# Editing a nanobody against a BrnT family toxin

The target is a BrnT family toxin.

Target sequence: MAKARFEWDSEKDQDNQKKHGVSFASAQFSFTDPNRVIAEDLSHSGTEKRYYCFGRVRDGILTVRFTYRGQVIRIFGAGYWRKGRQIYEQENKIHKRASRKIKDRY

Starting nanobody, numbered sequentially along the chain: QVQLVESGGGLVQAGGSLRLSCAASGFTSSIFSMAWFRRAPGKEREFVAAIELSSDSTFYTDSVKGRFTISRDHAKNTVSLQMNSLRPEDTAVYYCATSSPRSLKRYWGQGTRVTVSA

Structure prediction before any mutation:
Amino acid sequence: MAKARFEWDSEKDQDNQKKHGVSFASAQFSFTDPNRVIAEDLSHSGTEKRYYCFGRVRDGILTVRFTYRGQVIRIFGAGYWRKGRQIYEQENKIHKRASRKIKDRY
Amino acid sequence: QVQLVESGGGLVQAGGSLRLSCAASGFTSSIFSMAWFRRAPGKEREFVAAIELSSDSTFYTDSVKGRFTISRDHAKNTVSLQMNSLRPEDTAVYYCATSSPRSLKRYWGQGTRVTVSA
């Protein structure tokens, strides 16, 4: 697949821009970072699994909250959070070679 | 091989305590979080507690808040669940789980049985 499909609620996008200064249109680019880190949020994964994507967007590491709806990535939150940056940096330090091979396939 | 091994289950009277442990080995990537789930007879597995390993933030389902405590041993790569004030409805097989950052796959242990008698 050359590019994933994205969707979001426009009111949540507007709220996110007001609260965190990040649009979901911008947040989708975290998924193009070949060093991106995706992890399931086990504490909030009820009937629908929820995930974080930690990826570089502009000058920082963006934390993007999303779920899968079929083939589509549905974004419902995004921000430049210190904990997300720490996870991104720690994971990339540990898995530099293996992570690059896997990420290059997306 | 990735492996999760639970221990500490058993038979206990209502009001009693047990401490479950989960040891993780064989992981080549960071363990993002570790969680406990349980499956009572005839029911689906349900979330019990989780700990996010970079911050030690903890999360609990409402029915166990104030009675169960999740914690980790930073030196041994283990996670524990201290279960106090146990009740018959806590009877279940308890499973340790993790998520892998790269595969989106949950890893499960084999489970440890907890039986709470009236």
């Amino acid at each position: 697949m050359a590019k994933a499909r994205f969707e979001w609620d426009s009111e949540k996008d507007q709220d996110n821009q007001k609260k965190h200064g990040v649009s979901f249109a911008s947040a989708q680019f975290s998924f193009t970072d070949p060093n991106r880190v995706i992890a399931e949020d086990l504490s909030h994964s009820g009937t629908e699994k929820r995930y974080y994507c930690f990826g570089r967007v502009r000058d920082g590491i963006l934390t993007v909250r999303f779920t899968y709806r079929g083939q589509v990535i549905r974004i419902f939150g995004a921000g430049y959070w210190r904990k997300g940056r720490q996870i991104y940096e720690q994971e990339n330090k540990i898995h530099k070679r293996a992570s690059r091979k896997i990420k290059d396939r997306y | 091989q990735v492996q999760l091994v639970e221990s500490g289950g058993g038979l206990v009277q209502a009001g009693g305590s047990l401490r479950l442990s989960c040891a993780a080995s064989g992981f080549t990537s960071s363990i993002f979080s570790m969680a406990w789930f349980r499956r009572a007879p005839g029911k689906e597995r349900e979330f019990v507690a989780a700990i996010e390993l970079s911050s030690d933030s903890t999360f609990y389902t409402d029915s166990v808040k104030g009675r169960f405590t999740i914690s980790r041993d930073h030196a041994k790569n283990t996670v524990s669940l201290q279960m106090n004030s146990l009740r018959p409805e806590d009877t279940a097989v308890y499973y340790c789980a993790t998520s892998s950052p790269r595969s989106l796959k949950r890893y499960w242990g084999q489970g440890t049985r907890v039986t709470v008698s009236a």

All structures and binding outcomes here are computational predictions, and none has been measured.

## Ser99→Val and Arg106→Asn

Both edits fall in the binder's CDR3 loop, where Ser99 and Arg106 rest against target Glu40 and Leu42, and Arg106 forms a salt bridge with Glu40. The variant is predicted to destabilize the complex relative to the starting design. It has no reliable modelled placement, but neutral asparagine cannot keep the salt bridge, which may contribute.

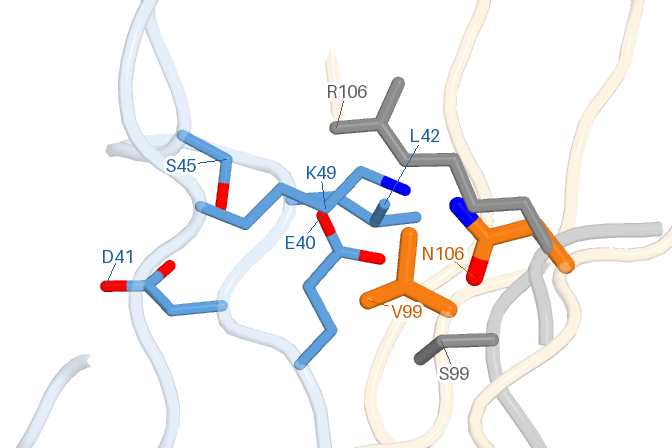
Arg106→Asn and Ser99→Val overlaid on the earlier pose, with old side chains gray, new ones orange, and target residues including Glu40, Leu42 and Lys49 blue. The close-ups each come from a single predicted structure, whose polar contacts are dashed; the text counts only contacts that most of the models share.

## Ser33→Ala and Leu104→Ile

Binder Ser33 in CDR1 grazes target Glu40 and Leu42, while Leu104 in CDR3 lies against target Ile38 and Tyr51. The result is a predicted loss. The new contacts are uncertain, though isoleucine branches nearer the backbone and may fit leucine's space poorly.

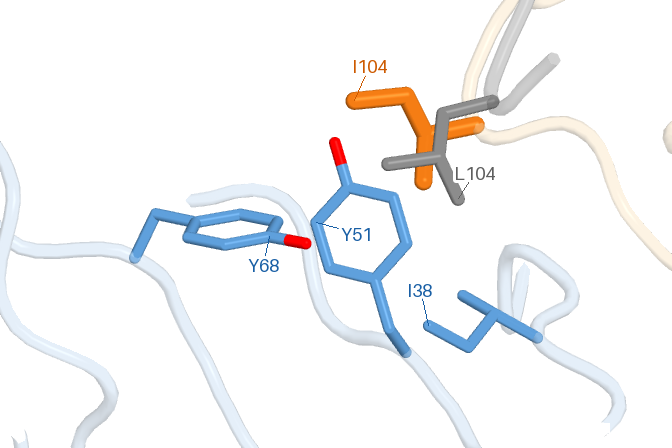
Leu104→Ile beside target Ile38, Tyr51 and Tyr68.

## Thr28→Glu, Phe59→Gln and Ser99→Gly

In the binder, CDR1's Thr28 brushes target Ile94 and His95, CDR2's Phe59 covers target Ser43 and His44, and Ser99 meets target Glu40 and Leu42. The modelled interface deteriorates. No dependable arrangement emerges; removing an aromatic ring and a serine side chain plausibly costs packing.

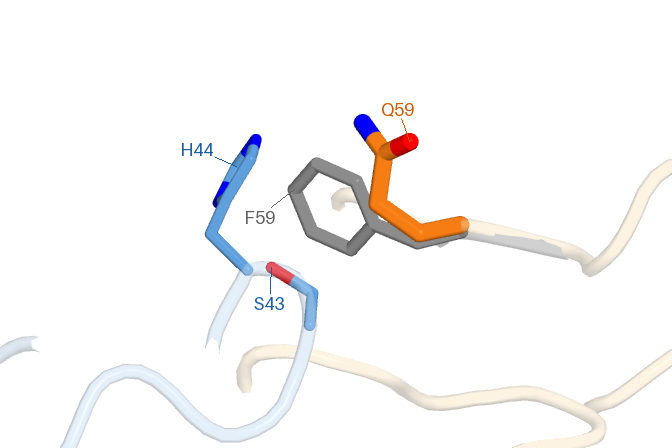
Phe59→Gln overlaid on the earlier pose, near target Ser43 and His44.

## Ser54→Ile and Pro101→Phe

Binder Ser54 in CDR2 only skims target Ile87, and Pro101 in CDR3 contacts target Val37 and Glu91. The pair brings a large predicted gain and becomes the running best.

Ile54 lies against target Gln86, Ile87 and Gln90, with a backbone hydrogen bond to Gln86. Phe101 keeps proline's partners and adds target Ala39 and Ile87. Larger hydrophobic side chains probably bury this patch better, although neither edit is tested alone.

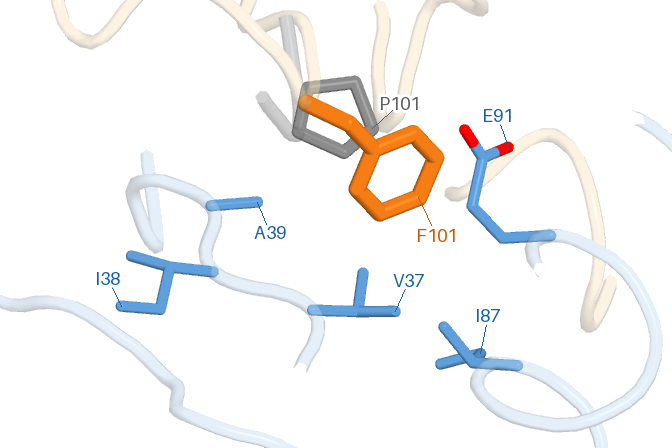
Pro101→Phe among target Val37, Ala39, Ile87 and Glu91.

## Ile54→Asn and Ser99→Phe

Binder Ile54 sits on the target helix at Gln86, Ile87 and Gln90, and Ser99 now hydrogen-bonds to the backbone of target Glu40. These edits are expected to hurt badly. The binder cannot be placed with confidence, but phenylalanine lacks serine's hydroxyl and may crowd the target backbone.

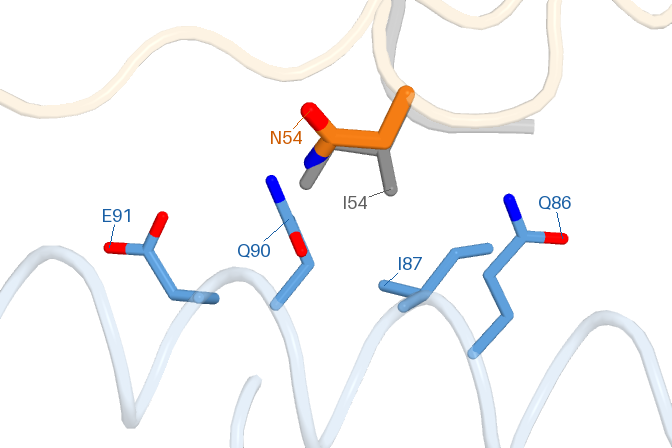
Ile54→Asn overlaid on the earlier pose, near target Gln86, Ile87 and Gln90.

## Leu104→Phe and Arg106→His

In the running best, Leu104 contacts target Tyr51 and Tyr68, and Arg106 pairs with target Glu40 beside Leu42. A large predicted loss follows. The geometry is unresolved; shorter, mostly neutral histidine probably weakens the charge pairing, and phenylalanine may be too bulky.

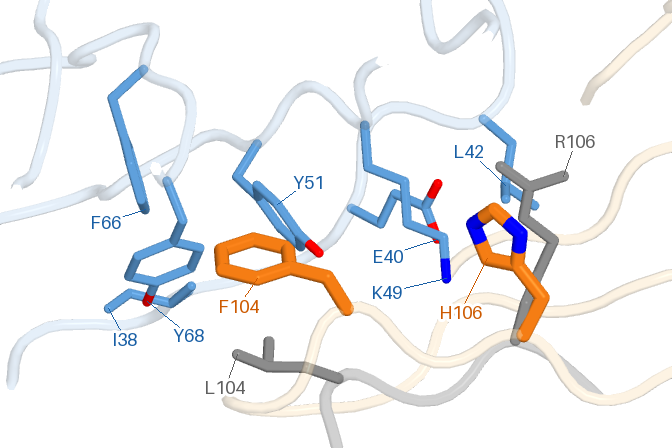
Leu104→Phe and Arg106→His overlaid on the earlier pose, near target Glu40, Tyr51 and Tyr68.

## Phe32→Asp and Glu52→Asp

Binder Phe32 in CDR1 leans on target Ala39, Glu40 and Tyr52, while binder Glu52 in CDR2 lightly touches target Tyr52 and Ile87. The modelled interface deteriorates sharply. No trustworthy contacts are available, but a negative charge beside target Glu40 could be repelled.

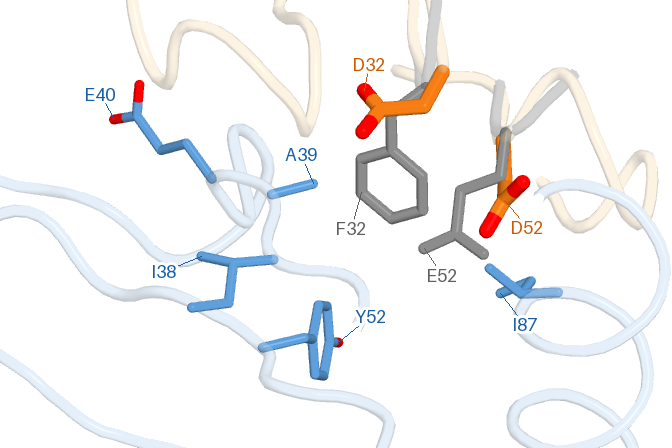
Phe32→Asp and Glu52→Asp overlaid on the earlier pose, near target Ala39, Glu40 and Tyr52.

## Ser30→Arg and Ser57→Asp

Binder Ser30 in CDR1 hydrogen-bonds to target Glu91, as Ser57 in CDR2 does to target Lys83. The edits are predicted to stabilize the complex, and both are carried forward.

Each hydrogen bond becomes a salt bridge. Binder Glu52 also pairs with Lys83, although it nears the like-charged target Asp41, and binder Ile54 loses its backbone hydrogen bond. Better charge matching along the target helix probably outweighs these costs.

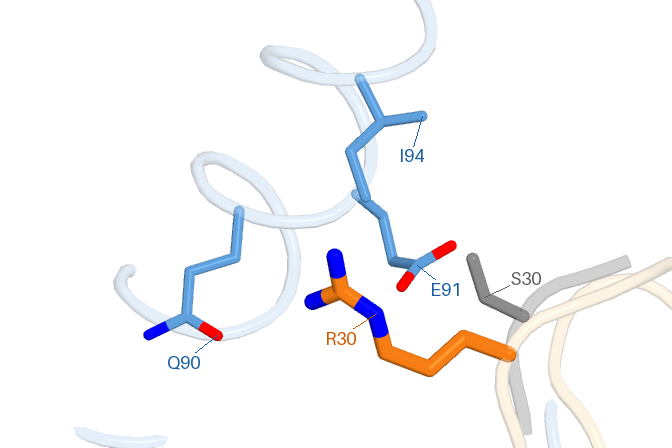
Ser30→Arg beside target Gln90, Glu91 and Ile94.

## Phe32→Asn and Glu52→Asp

Binder Phe32 still meets target Ala39, Glu40 and Tyr52, and binder Glu52 now pairs with target Lys83. This variant is predicted to destabilize the complex greatly. Asn32 hydrogen-bonds to the backbone of target Glu40, but Asp52 makes no lasting contact and binder Asp57 also loses Lys83. The shorter acid may be unable to sustain that charge cluster.

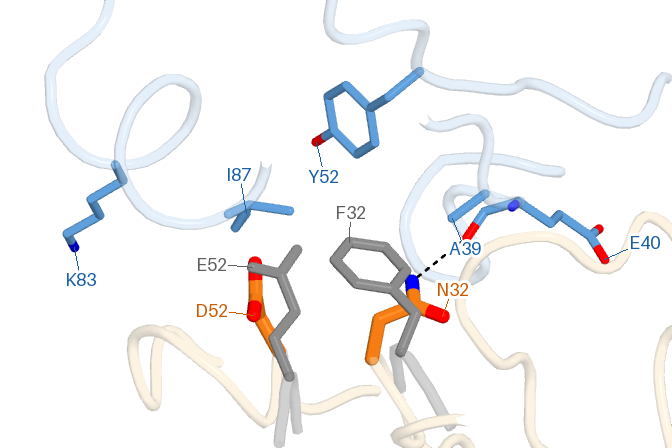
Phe32→Asn and Glu52→Asp with target Glu40, Tyr52 and Lys83.

## Phe32→Asn, Leu53→Trp and Ser100→Leu

Binder Phe32, on target Ala39, Glu40 and Tyr52, changes here alongside Leu53, which has no steady contact, and Ser100, which grazes target Ile38 and Ala39. The modelled interface improves, and all three edits enter the running best.

Asn32 touches target Ala39 and bonds to the Glu40 backbone, while binder Arg102 gains contacts with target Val37 and Asn92. Trp53 and Leu100 add no contacts, so their roles are unexplained. Since Asn32 is accommodated here, Glu52→Asp seems the likelier cause of the preceding loss.

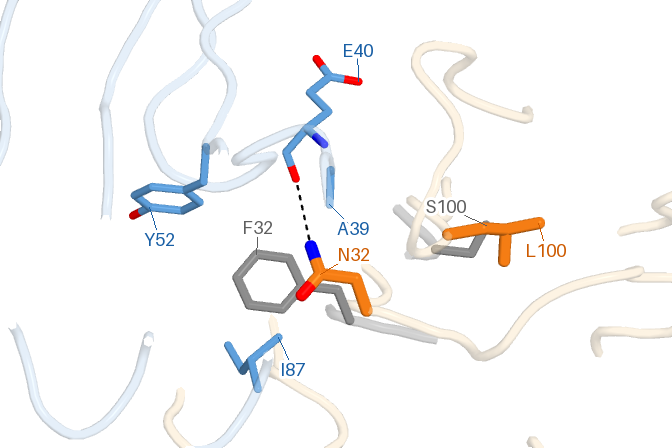
Phe32→Asn and Ser100→Leu near target Ala39, Glu40 and Tyr52.

## Ala35→Phe and Arg102→His

Binder Ala35 in CDR1 touches target Leu42. Arg102 in CDR3 lies on target Val37 and hydrogen-bonds to Asn92 and the backbones of Arg36, Ile38 and Glu91. Replacing both gives a large predicted loss, with no credible pose. Histidine probably cannot span arginine's network, and phenylalanine may crowd Leu42.

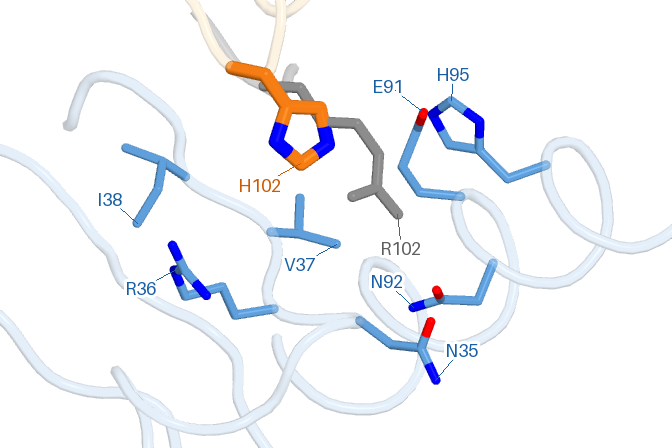
Arg102→His among target Arg36, Val37, Glu91 and Asn92.

## Arg30→Ser, Ile54→Ser and Lys105→Ser

Binder Arg30 pairs with target Glu91, Ile54 contacts target Ile87 and Gln90, and binder Lys105 has no steady partner. Predicted stability is essentially unchanged, and the running best stays. Ser30 hydrogen-bonds to Glu91, Ser54 skims the helix, and Ser105 remains unengaged. Tolerance of both reversions suggests that binder Phe101 and Asp57 matter more to the earlier gains.

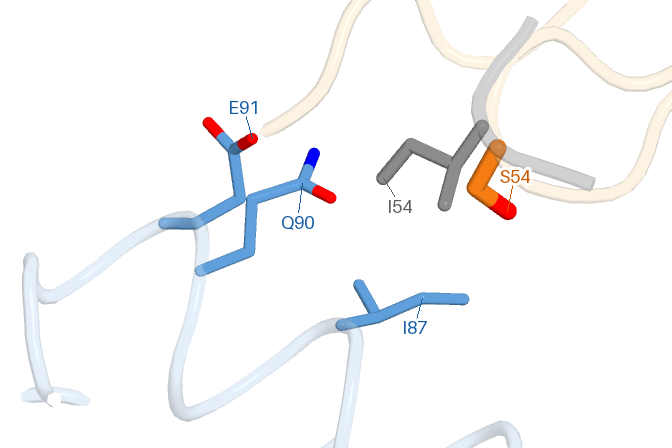
Ile54→Ser beside target Ile87, Gln90 and Glu91.

## Asn32→His and Arg102→Ile

Binder Asn32 bonds to the backbone of target Glu40, and Arg102 links target Arg36 and Ile38 with Glu91 and Asn92. The edits are expected to hurt severely. Although the new arrangement is uncertain, isoleucine cannot form side-chain hydrogen bonds, which again points to arginine's network.

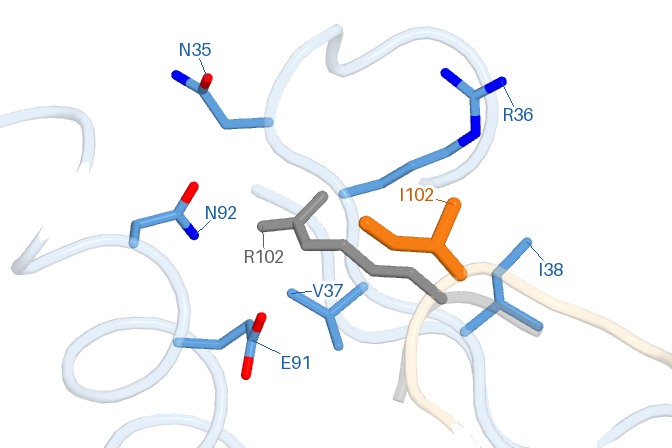
Arg102→Ile near target Arg36, Ile38, Glu91 and Asn92.

## Ser55→Phe and Phe59→Glu

In CDR2, Ser55 brushes target Lys83 and Lys101, and Phe59 covers target Ser43 and His44. The modelled interface deteriorates markedly. Phe55 reaches target Trp81, Glu59 keeps only Ser43, and binder Glu52 and Asp57 both lose their salt bridges to Lys83. The new aromatic contact apparently cannot repay those losses.

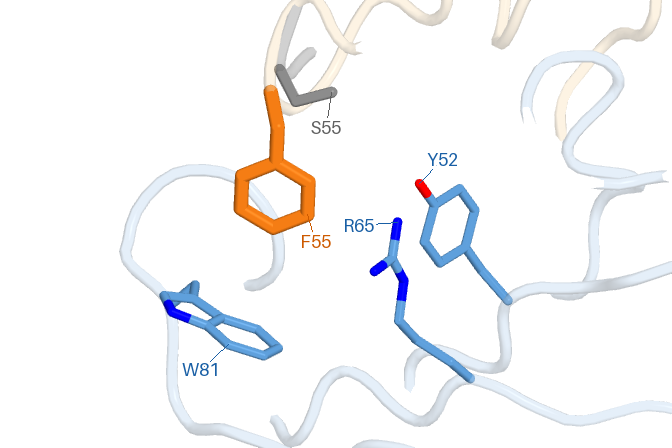
Ser55→Phe near target Tyr52, Arg65 and Trp81, with the old binder overlaid on the new pose.

## Phe59→Ile and Ser99→Glu

Binder Phe59 contacts target Ser43 and His44, while Ser99 bonds to the backbone of target Glu40. The predicted loss is large, and the binder's position is unsettled. Glutamate would bring bulk and like charge beside Glu40, where a small hydroxyl seems better suited.

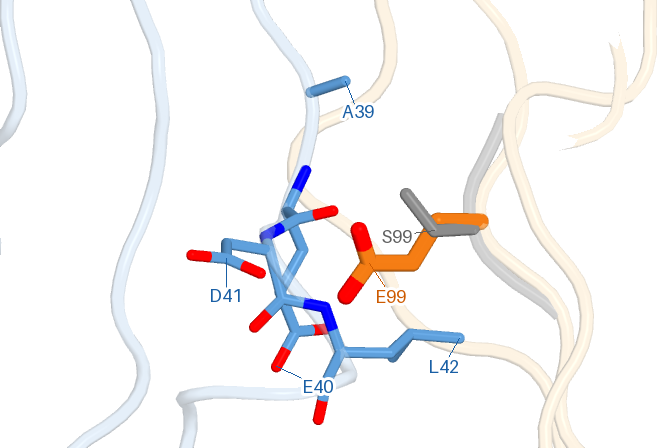
Ser99→Glu overlaid on the earlier pose, near target Glu40, Asp41 and Leu42.

## Ser33→Ile, Ala50→Ser and Phe59→Leu

Binder Ser33 and Ala50 lightly touch target Leu42 and Ser43, respectively, and Phe59 rests on target Ser43 and His44. The modelled interface holds about level, so the edits are not kept. Ile33 meets target Asp41 and Leu42, Ser50 hydrogen-bonds to Ser43, and Leu59 retains phenylalanine's partners. Binder Ser99 loses Leu42, perhaps offsetting the additions.

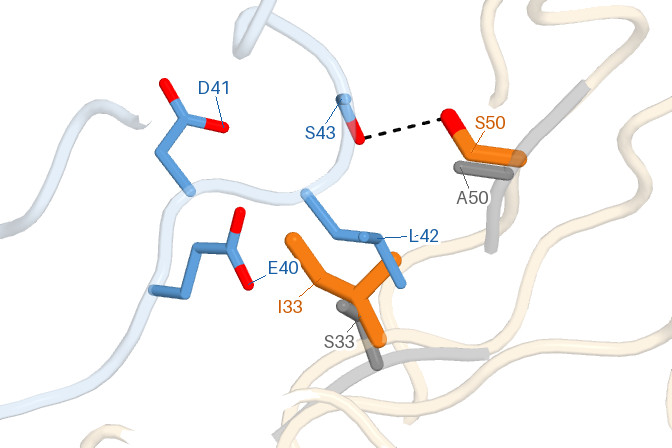
Ser33→Ile and Ala50→Ser along target Asp41, Leu42 and Ser43.

## Arg30→Lys and Phe101→Asn

Binder Arg30 pairs with target Glu91, and Phe101 nestles among target Val37, Ala39, Ile87 and Glu91. The variant is predicted to destabilize the complex. Lys30 shifts to target Gln90 without a salt bridge, while Asn101 hydrogen-bonds to Glu91 but gives up Ala39 and Ile87. Because position 30 tolerates serine, lost hydrophobic packing is the likelier cause.

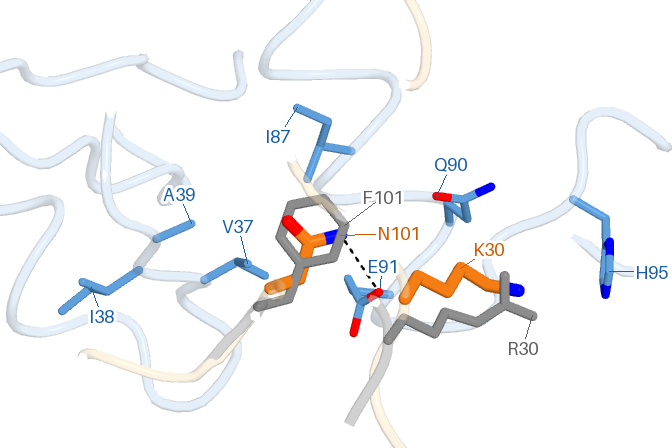
Phe101→Asn and Arg30→Lys with target Val37, Ala39, Ile87 and Glu91.

## Arg30→Ser, Asn32→Tyr and Leu104→Arg

Binder Arg30 engages target Glu91, Asn32 bonds to the backbone of target Glu40, and Leu104 meets target Tyr51 and Tyr68. Together the edits are expected to hurt.

Ser30 hydrogen-bonds to Glu91, and Tyr32 contacts target Ala39, Glu40 and Tyr52 without the backbone bond. Arg104 touches Tyr68 and bonds through its backbone to Tyr51. Binder Arg102 loses target Arg36 and Val37, so a disturbed CDR3 may contribute.

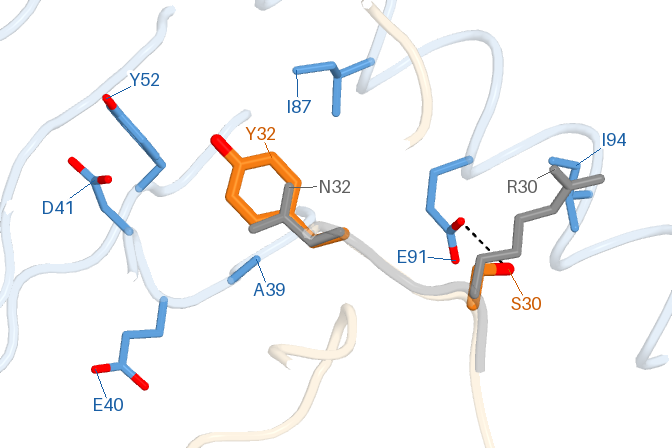
Asn32→Tyr and Arg30→Ser near target Ala39, Glu40, Tyr52 and Glu91.

## Ser33→Ile, Ala35→Val and Phe101→Gly

Binder Ser33 grazes target Leu42, Ala35 sits against it, and Phe101 spans target Val37, Ala39, Ile87 and Glu91. A large predicted loss results, with no well-defined placement. Ile33 is tolerated in another variant, so suspicion falls on the missing ring or on crowding by Val35.

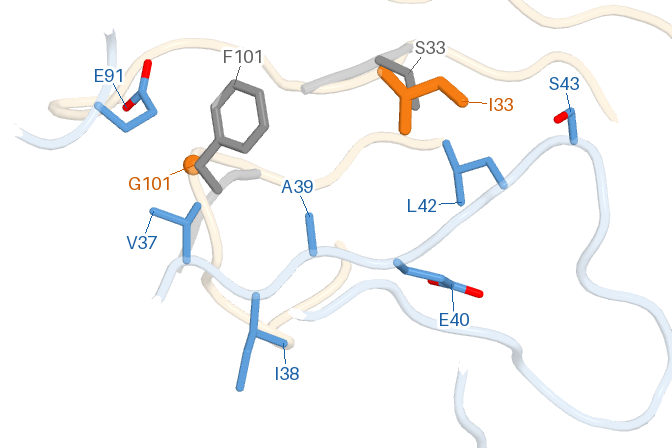
Phe101→Gly and Ser33→Ile overlaid on the earlier pose, near target Val37, Ala39, Leu42 and Glu91.

## The final design and what the target favors

The overall best carries Ser30→Arg, Phe32→Asn, Leu53→Trp, Ser54→Ile, Ser57→Asp, Ser100→Leu and Pro101→Phe. Its interface is confidently modelled and represents a large predicted gain over the start.

Final sequence: QVQLVESGGGLVQAGGSLRLSCAASGFTSRINSMAWFRRAPGKEREFVAAIEWISDDTFYTDSVKGRFTISRDHAKNTVSLQMNSLRPEDTAVYYCATSLFRSLKRYWGQGTRVTVSA

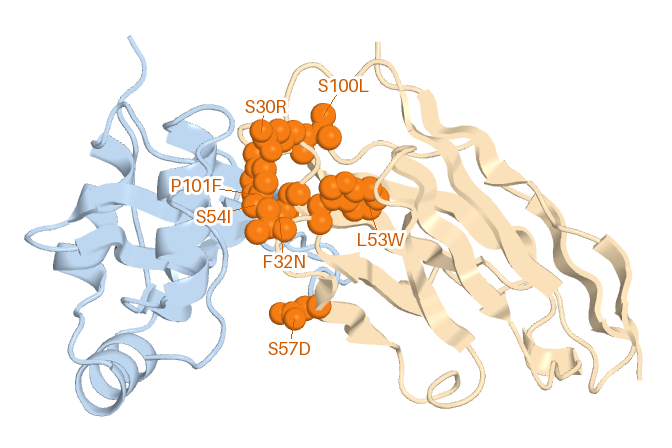
The final complex, with the target pale blue, the binder pale orange, and side chains that differ from the start as orange spheres.

Because the edits come in groups, preferences at single positions are inferences. The predictions favor a CDR3 that follows the target strand from Val37 to Glu40. It offers a small hydroxyl at 99, a large hydrophobic ring at 101, arginine at 102 for hydrogen bonding, leucine at 104 against the target tyrosines, and arginine at 106 opposite Glu40.

Elsewhere, they favor binder Glu52 and Asp57 around target Lys83, a small residue at 35, phenylalanine or leucine at 59, and asparagine or phenylalanine at 32. Positions 30 and 54 appear more forgiving, since both accept serine. The predictions argue against placing acids beside target Glu40, crowding target Leu42, shortening binder Glu52 or the CDR3 arginines, and removing the ring at 101.